# Editing a minibinder against a Bacteroidales helix-turn-helix protein

The target was a DNA-binding helix-turn-helix protein from Bacteroidales.

Target sequence: MGQKKEHSNLIKEHLKKRGITQTWLAKELGMSFSITNAYVCNRKQPNLVTIFKVADLLGVSPKELVI

Starting minibinder: GEEIEIKFNENTTIYITKDDIKDLKAFIKERQENMSPEYLKEIYKFLYEVLGRARKKFGEDYDDEFEAIYKMVKKIFLKKK

In silico complex, binder last:
Amino acid sequence: MGQKKEHSNLIKEHLKKRGITQTWLAKELGMSFSITNAYVCNRKQPNLVTIFKVADLLGVSPKELVI
Amino acid sequence: GEEIEIKFNENTTIYITKDDIKDLKAFIKERQENMSPEYLKEIYKFLYEVLGRARKKFGEDYDDEFEAIYKMVKKIFLKKK
Repeated sequence: MGQKKEHSNLIKEHLKKRGITQTWLAKELGMSFSITNAYVCNRKQPNLVTIFKVADLLGVSPKELVI
Repeated sequence: GEEIEIKFNENTTIYITKDDIKDLKAFIKERQENMSPEYLKEIYKFLYEVLGRARKKFGEDYDDEFEAIYKMVKKIFLKKK
């Protein structure tokens, strides 16, 4: 129920476009797969720094991950 | 510090603390030499939007250090139009 709120990020879509695995992303962020999966599946939202780190790793603007 | 949920638009929520802003400043400082000017402009444009929303949310509790960062980001973003 709470997961169906209007807020979401777009990390999953950007990973799919680039053929990048969640395992790779977790490694590069220094985070567990469990926490990374929660971010990618929108069960939990990353903090601001994590959004910027993901954007840097993927070569996109942070705005593209949150619009 | 306290986490604050900021609804950026209809589909986007960003969680911030005062420590997140400090950490982000450090991250950008470390990475900026490896970023193109155009990418840095996009980074600062987004940060300006986030800090502006945080500034509005925190009100009178928005301390001078964050205000200085906000003014610096605003200057950088507006300079590069």

All structures and binding changes here were computed by a model, and none was measured.

## 1. E49D

Binder E49, on helix 2, formed a salt bridge with target K63. With E49D, the predicted outcome was essentially no change, and the starting design remained the running best. The shorter aspartate made no steady contact, suggesting that this bridge contributed little.

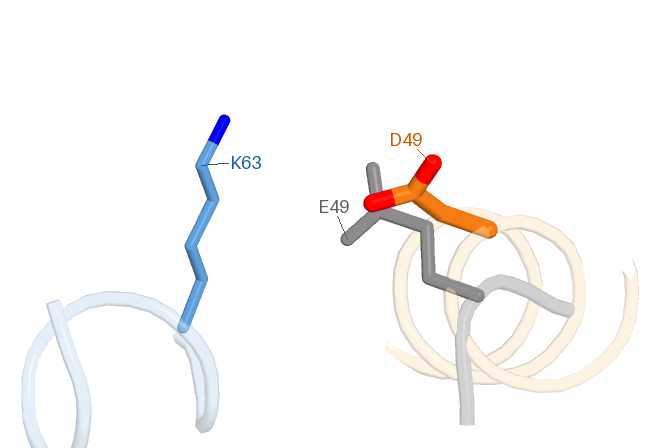
E49D beside target K63, with the old side chain gray, the new one orange and target residues blue. Throughout, dashed lines are the polar contacts of just the one model drawn; only those that persist from model to model count as bonds in the text.

## 2. L24E + L47F

Binder L24, on helix 1, rested against target L48, V49 and F52, while L47, on helix 2, grazed target L48 and F52. When L24E + L47F was introduced, predicted binding declined sharply. No reliable complex emerged. Burying a charge among hydrophobic residues was a plausible cause, though the bulkier phenylalanine may have contributed.

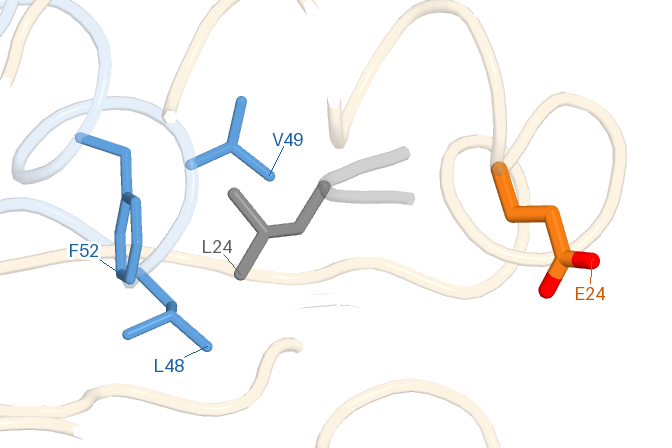
L24E laid onto the earlier design's pose, beside target L48, V49 and F52.

## 3. I21V + Y39A

Binder I21, on helix 1, brushed target L48. Y39, on helix 2, lay against target V60 and hydrogen-bonded to the backbone of A55, D56 and V60. Swapping in I21V + Y39A gave a weaker predicted binder with an uncertain pose. Losing the tyrosine's ring and hydroxyl seemed the likelier cause, but neither edit was isolated.

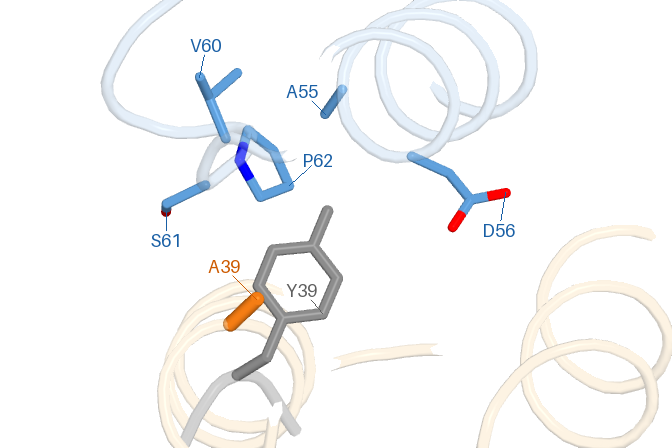
Y39A near target A55, D56 and V60.

## 4. F27Q + E49D

Binder F27, on helix 1, touched target F52, K53 and D56, and E49 paired with target K63. With F27Q + E49D, affinity was expected to decrease, and the model could not place the binder reliably. Since E49D alone was neutral, the lost aromatic packing was probably responsible.

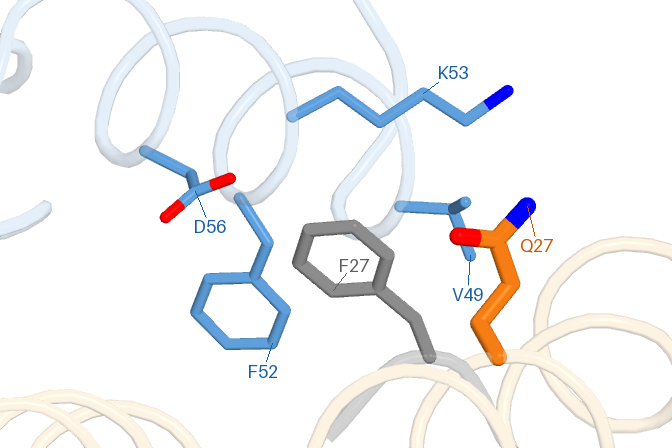
F27Q near target F52, K53 and D56.

## 5. D20S + Y39E

Binder D20, on helix 1, hydrogen-bonded to target N47, while Y39 held the target backbone around V60. Once D20S + Y39E was made, recognition was predicted to deteriorate. The pose was unresolved, but glutamate would be a poor partner for backbone carbonyls, to which tyrosine can donate a hydrogen bond.

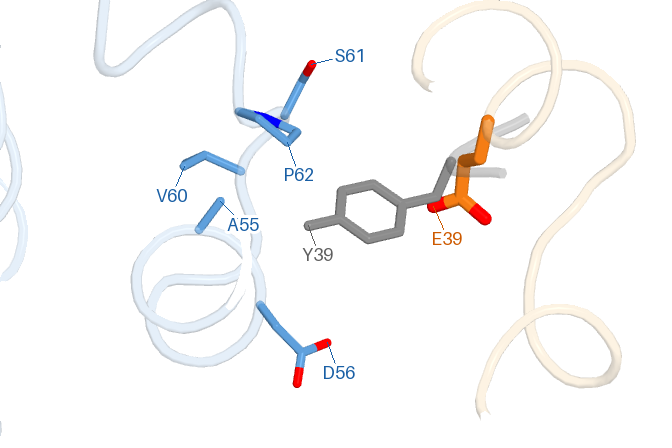
Y39E near target A55, D56 and V60.

## 6. N11T + D20Q + L47P

Binder loop residue N11 shared a backbone hydrogen bond with target S8, D20 bonded to target N47, and L47 grazed target L48 and F52. For N11T + D20Q + L47P, the computed outcome was a decline, with no dependable pose. Proline may have disrupted helix 2, although the three effects could not be separated.

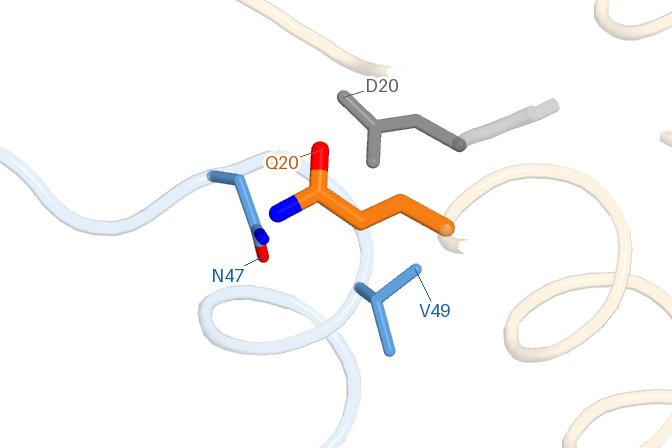
D20Q beside target N47 and V49.

## 7. F8I + L24W

Binder F8, on strand 1, leaned on target I67, and L24 met target L48, V49 and F52. When F8I + L24W entered the running best, modelled binding declined. The new contacts were uncertain. Tryptophan may have been too large for the site, or the phenylalanine ring may have been missed.

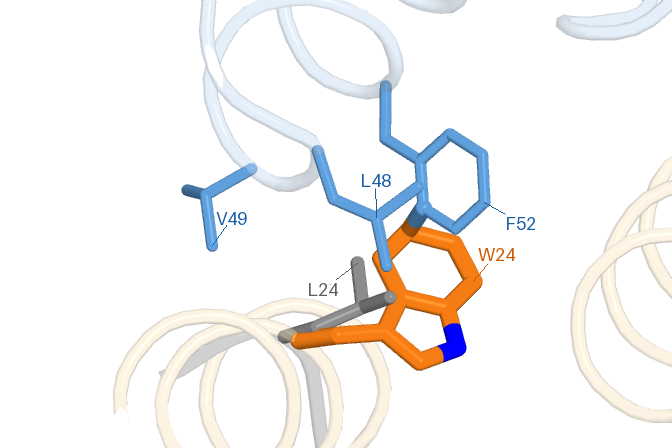
L24W beside target L48, V49 and F52.

## 8. Y15H + I43K

Binder Y15, on strand 2, skimmed target Q45, N47 and L48, while I43, on helix 2, sat against target F52 and P62. Swapping in Y15H + I43K left a weaker predicted binder with no settled placement. A charged lysine plausibly suited that nonpolar surface less well than isoleucine.

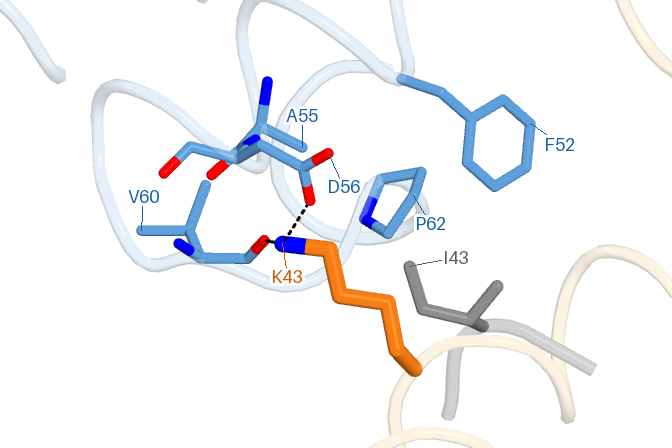
I43K near target F52, D56 and P62.

## 9. D20S + D23E

On binder helix 1, D20 hydrogen-bonded to target N47 and D23 touched target V49. With D20S + D23E, affinity was expected to increase, and this mutant became the running best.

S20 gave up the hydrogen bond, but E23 kept its contact and added a salt bridge to target K53. Glutamate's extra reach may explain the gain, though other contacts shifted too: binder N9 and T12 now bonded to the backbone of target I67, which binder F8 left.

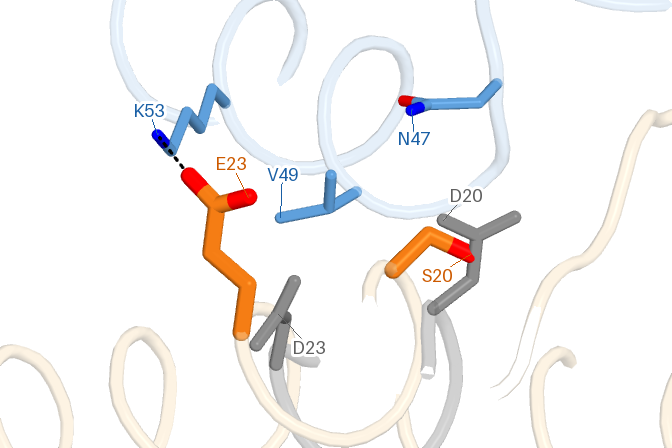
D20S + D23E beside target N47, V49 and K53.

## 10. T12S + M35Y

Binder T12, on strand 2, touched target V66 and bonded to the I67 backbone, while loop residue M35 hardly reached target D56. Once T12S + M35Y was made, recognition was predicted to improve, and both edits were carried forward.

S12 bonded to the target V66 backbone instead. Y35 lay against target D56 and hydrogen-bonded to it, and binder I14, I28 and R31 gained packing. A hydroxyl donor beside the aspartate probably helped, although either edit could have contributed.

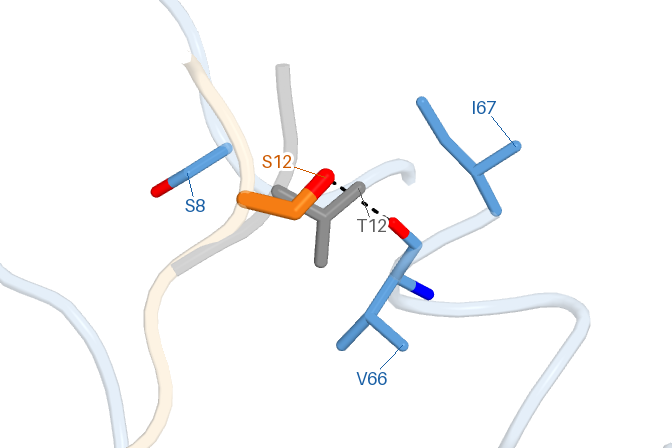
T12S beside target S8, V66 and I67.

## 11. Y15W + Y39D

Binder Y15 now touched target Q45 and shared a backbone hydrogen bond with L48, while Y39 held target V60. For Y15W + Y39D, the predicted outcome was a steep decline.

W15 added contacts with target Q45 and N47, but D39 had no steady partner, and packing on target D56 and P62 thinned. Losses around position 39 apparently outweighed anything the tryptophan offered.

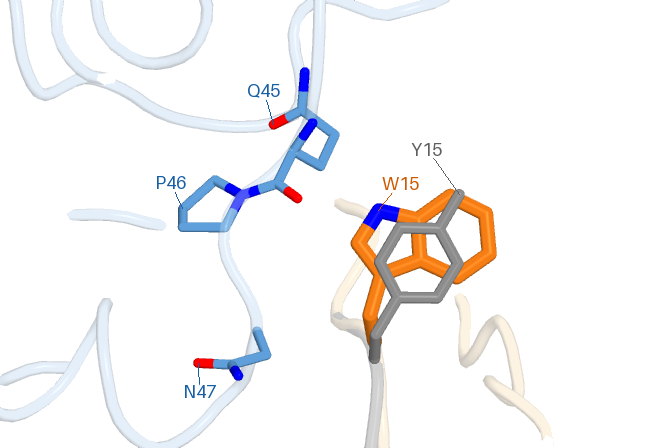
Y15W beside target Q45, P46 and N47.

## 12. R31I + E49L

Binder R31, on helix 1, formed a salt bridge with target D56, whereas E49 now only grazed target K63. When R31I + E49L was introduced, modelled binding fell sharply and the pose became unreliable. Isoleucine cannot pair with aspartate, making the missing arginine the likelier cause.

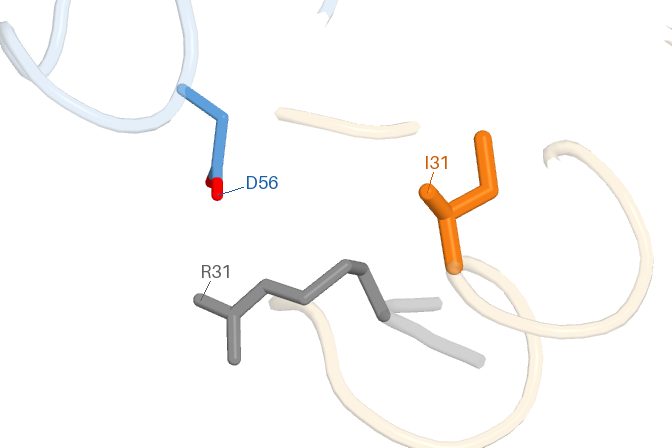
R31I beside target D56.

## 13. L24S

Binder L24 still rested on target L48, V49 and F52. Swapping in L24S produced a stronger predicted binder and a new running best.

Serine kept all three neighbors and added a hydrogen bond to the target V49 backbone. Binder F27 and F46 gained packing on target F52 and I51, respectively, although binder E23 lost its salt bridge. A small, uncharged side chain may have allowed a closer fit than leucine, glutamate or tryptophan could.

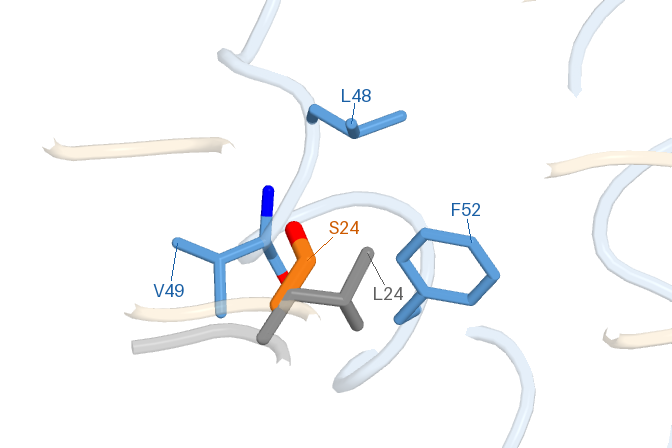
L24S beside target L48, V49 and F52.

## 14. I21G

Binder I21 made only glancing contact with target L48. With I21G, affinity was expected to decrease greatly, and no trustworthy pose was found. That slight contact did not explain the loss. Glycine may have destabilized helix 1 or left a hole in the binder's core.

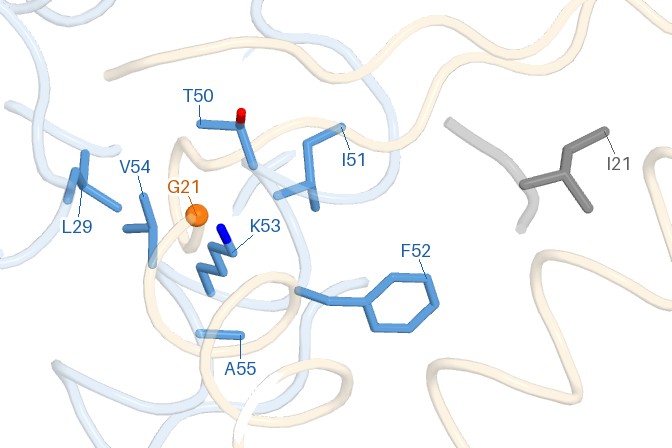
I21G laid onto the earlier design's pose, with target residues including I51, F52 and K53.

## 15. S12H + F46Q

Binder S12 bonded to the target V66 backbone, and F46, on helix 2, nestled among target I51, F52, P62, K63 and V66. Once S12H + F46Q was made, predicted recognition deteriorated severely, leaving no clear pose. Polar glutamine probably filled this largely hydrophobic pocket poorly, and histidine may have added crowding.

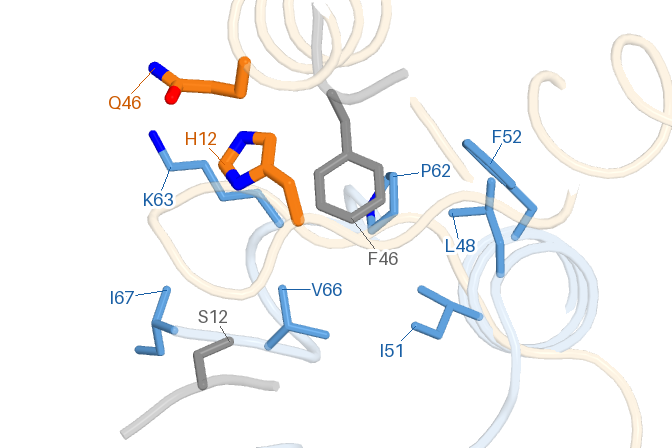
S12H + F46Q laid onto the earlier design's pose, near target I51, F52, P62 and V66.

## 16. Y39W + F46L

Binder Y39 gripped target V60, and F46 occupied the pocket beside target F52 and P62. For Y39W + F46L, the computed outcome was a large decline, without a reliable complex. Both replacements were hydrophobic, suggesting that shape, or the tyrosine hydroxyl, mattered as well.

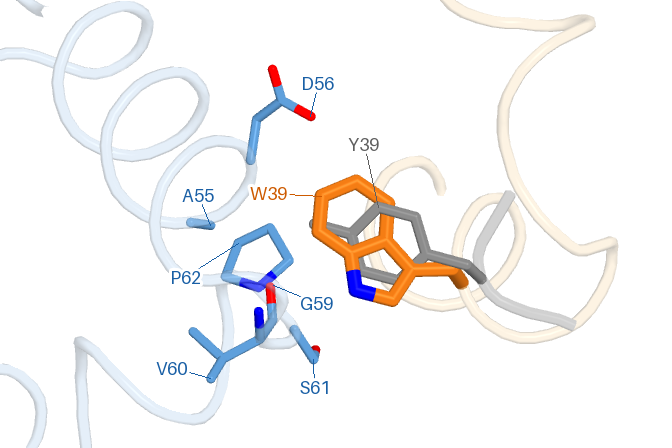
Y39W near target D56, V60 and P62.

## 17. T13V + Y15P + G52K

On binder strand 2, T13 brushed target S8 and Q45, while Y15 touched target Q45 and bonded backbone to backbone with L48. Binder G52, on helix 2, had no steady target contact. When T13V + Y15P + G52K was introduced, predicted binding improved, and all three edits were kept.

P15 retained the earlier contacts and added target P46. V13 only skimmed target Q45, and K52 found no steady partner. Elsewhere, binder E42 gained a salt bridge to target K63. The edits may have steadied the binder, since valine favors strands, proline restricts the backbone and lysine suits helices better than glycine.

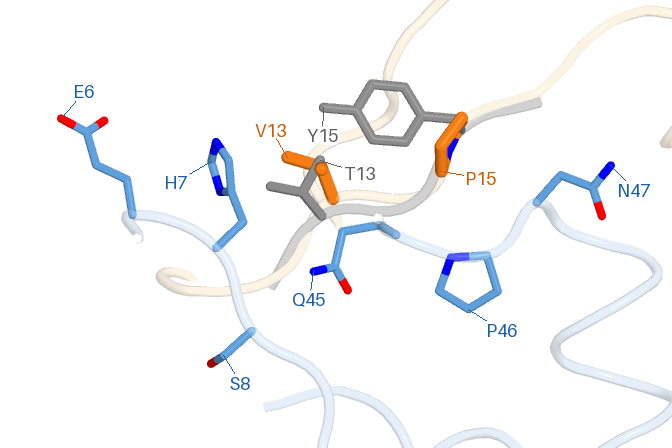
T13V + Y15P near target S8, Q45 and P46.

## 18. N9S + I43K

Binder N9, on strand 1, touched target I67 and bonded to its backbone, while I43 covered target F52 and P62. Swapping in N9S + I43K gave a much weaker predicted binder.

S9 only grazed target V66. K43 gained a salt bridge to target D56 and a hydrogen bond to the V60 backbone but left F52, and binder E42 lost its bridge. The new polar contacts apparently could not repay those losses.

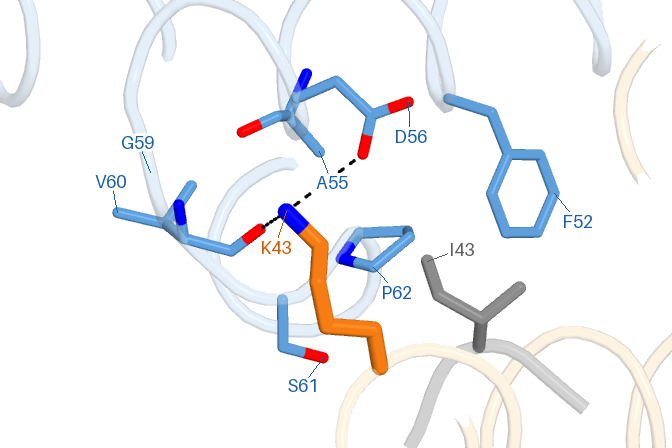
I43K near target F52, D56, V60 and P62.

## The best design and what this target wants

Mutant 17 was the best overall, predicted to bind far better than the start. It carried T12S + T13V + Y15P + D20S + D23E + L24S + M35Y + G52K.

Final sequence: GEEIEIKFNENSVIPITKDSIKESKAFIKERQENYSPEYLKEIYKFLYEVLKRARKKFGEDYDDEFEAIYKMVKKIFLKKK

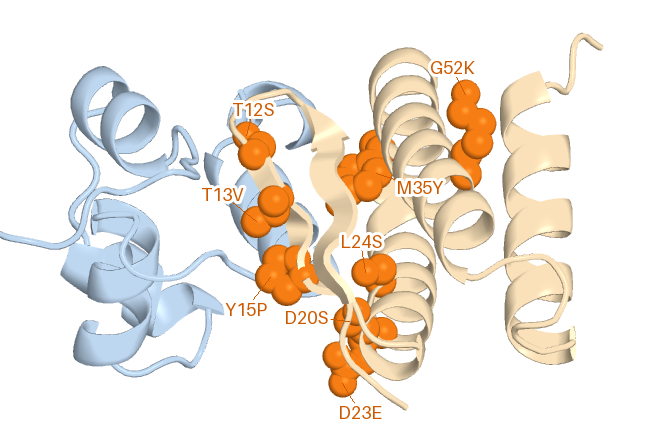
The whole final complex, with the target pale blue, the binder pale orange and side chains that differ from the start as orange spheres.

The predictions favored covering the target's hydrophobic face (L48, I51, F52, P62 and V66) with aromatic rings at binder positions 27 and 46 and aliphatic side chains at 14, 16, 43 and 50. At position 24, they preferred a small serine that could bond to the target backbone.

Around that center, they favored binder Y39 against target V60, binder R31 and Y35 as hydrogen-bond donors to target D56, and binder N9 and S12 along the target I67 backbone. The salt bridges from binder E23 and E49 appeared dispensable.

Mutants fared worse in the model when they included charge or bulk at 24, lysine at 43, glycine at 21, proline at 47, or replacements for F27, R31, Y39 or F46. Those are the edits to avoid, bearing in mind that only I21G was tested alone.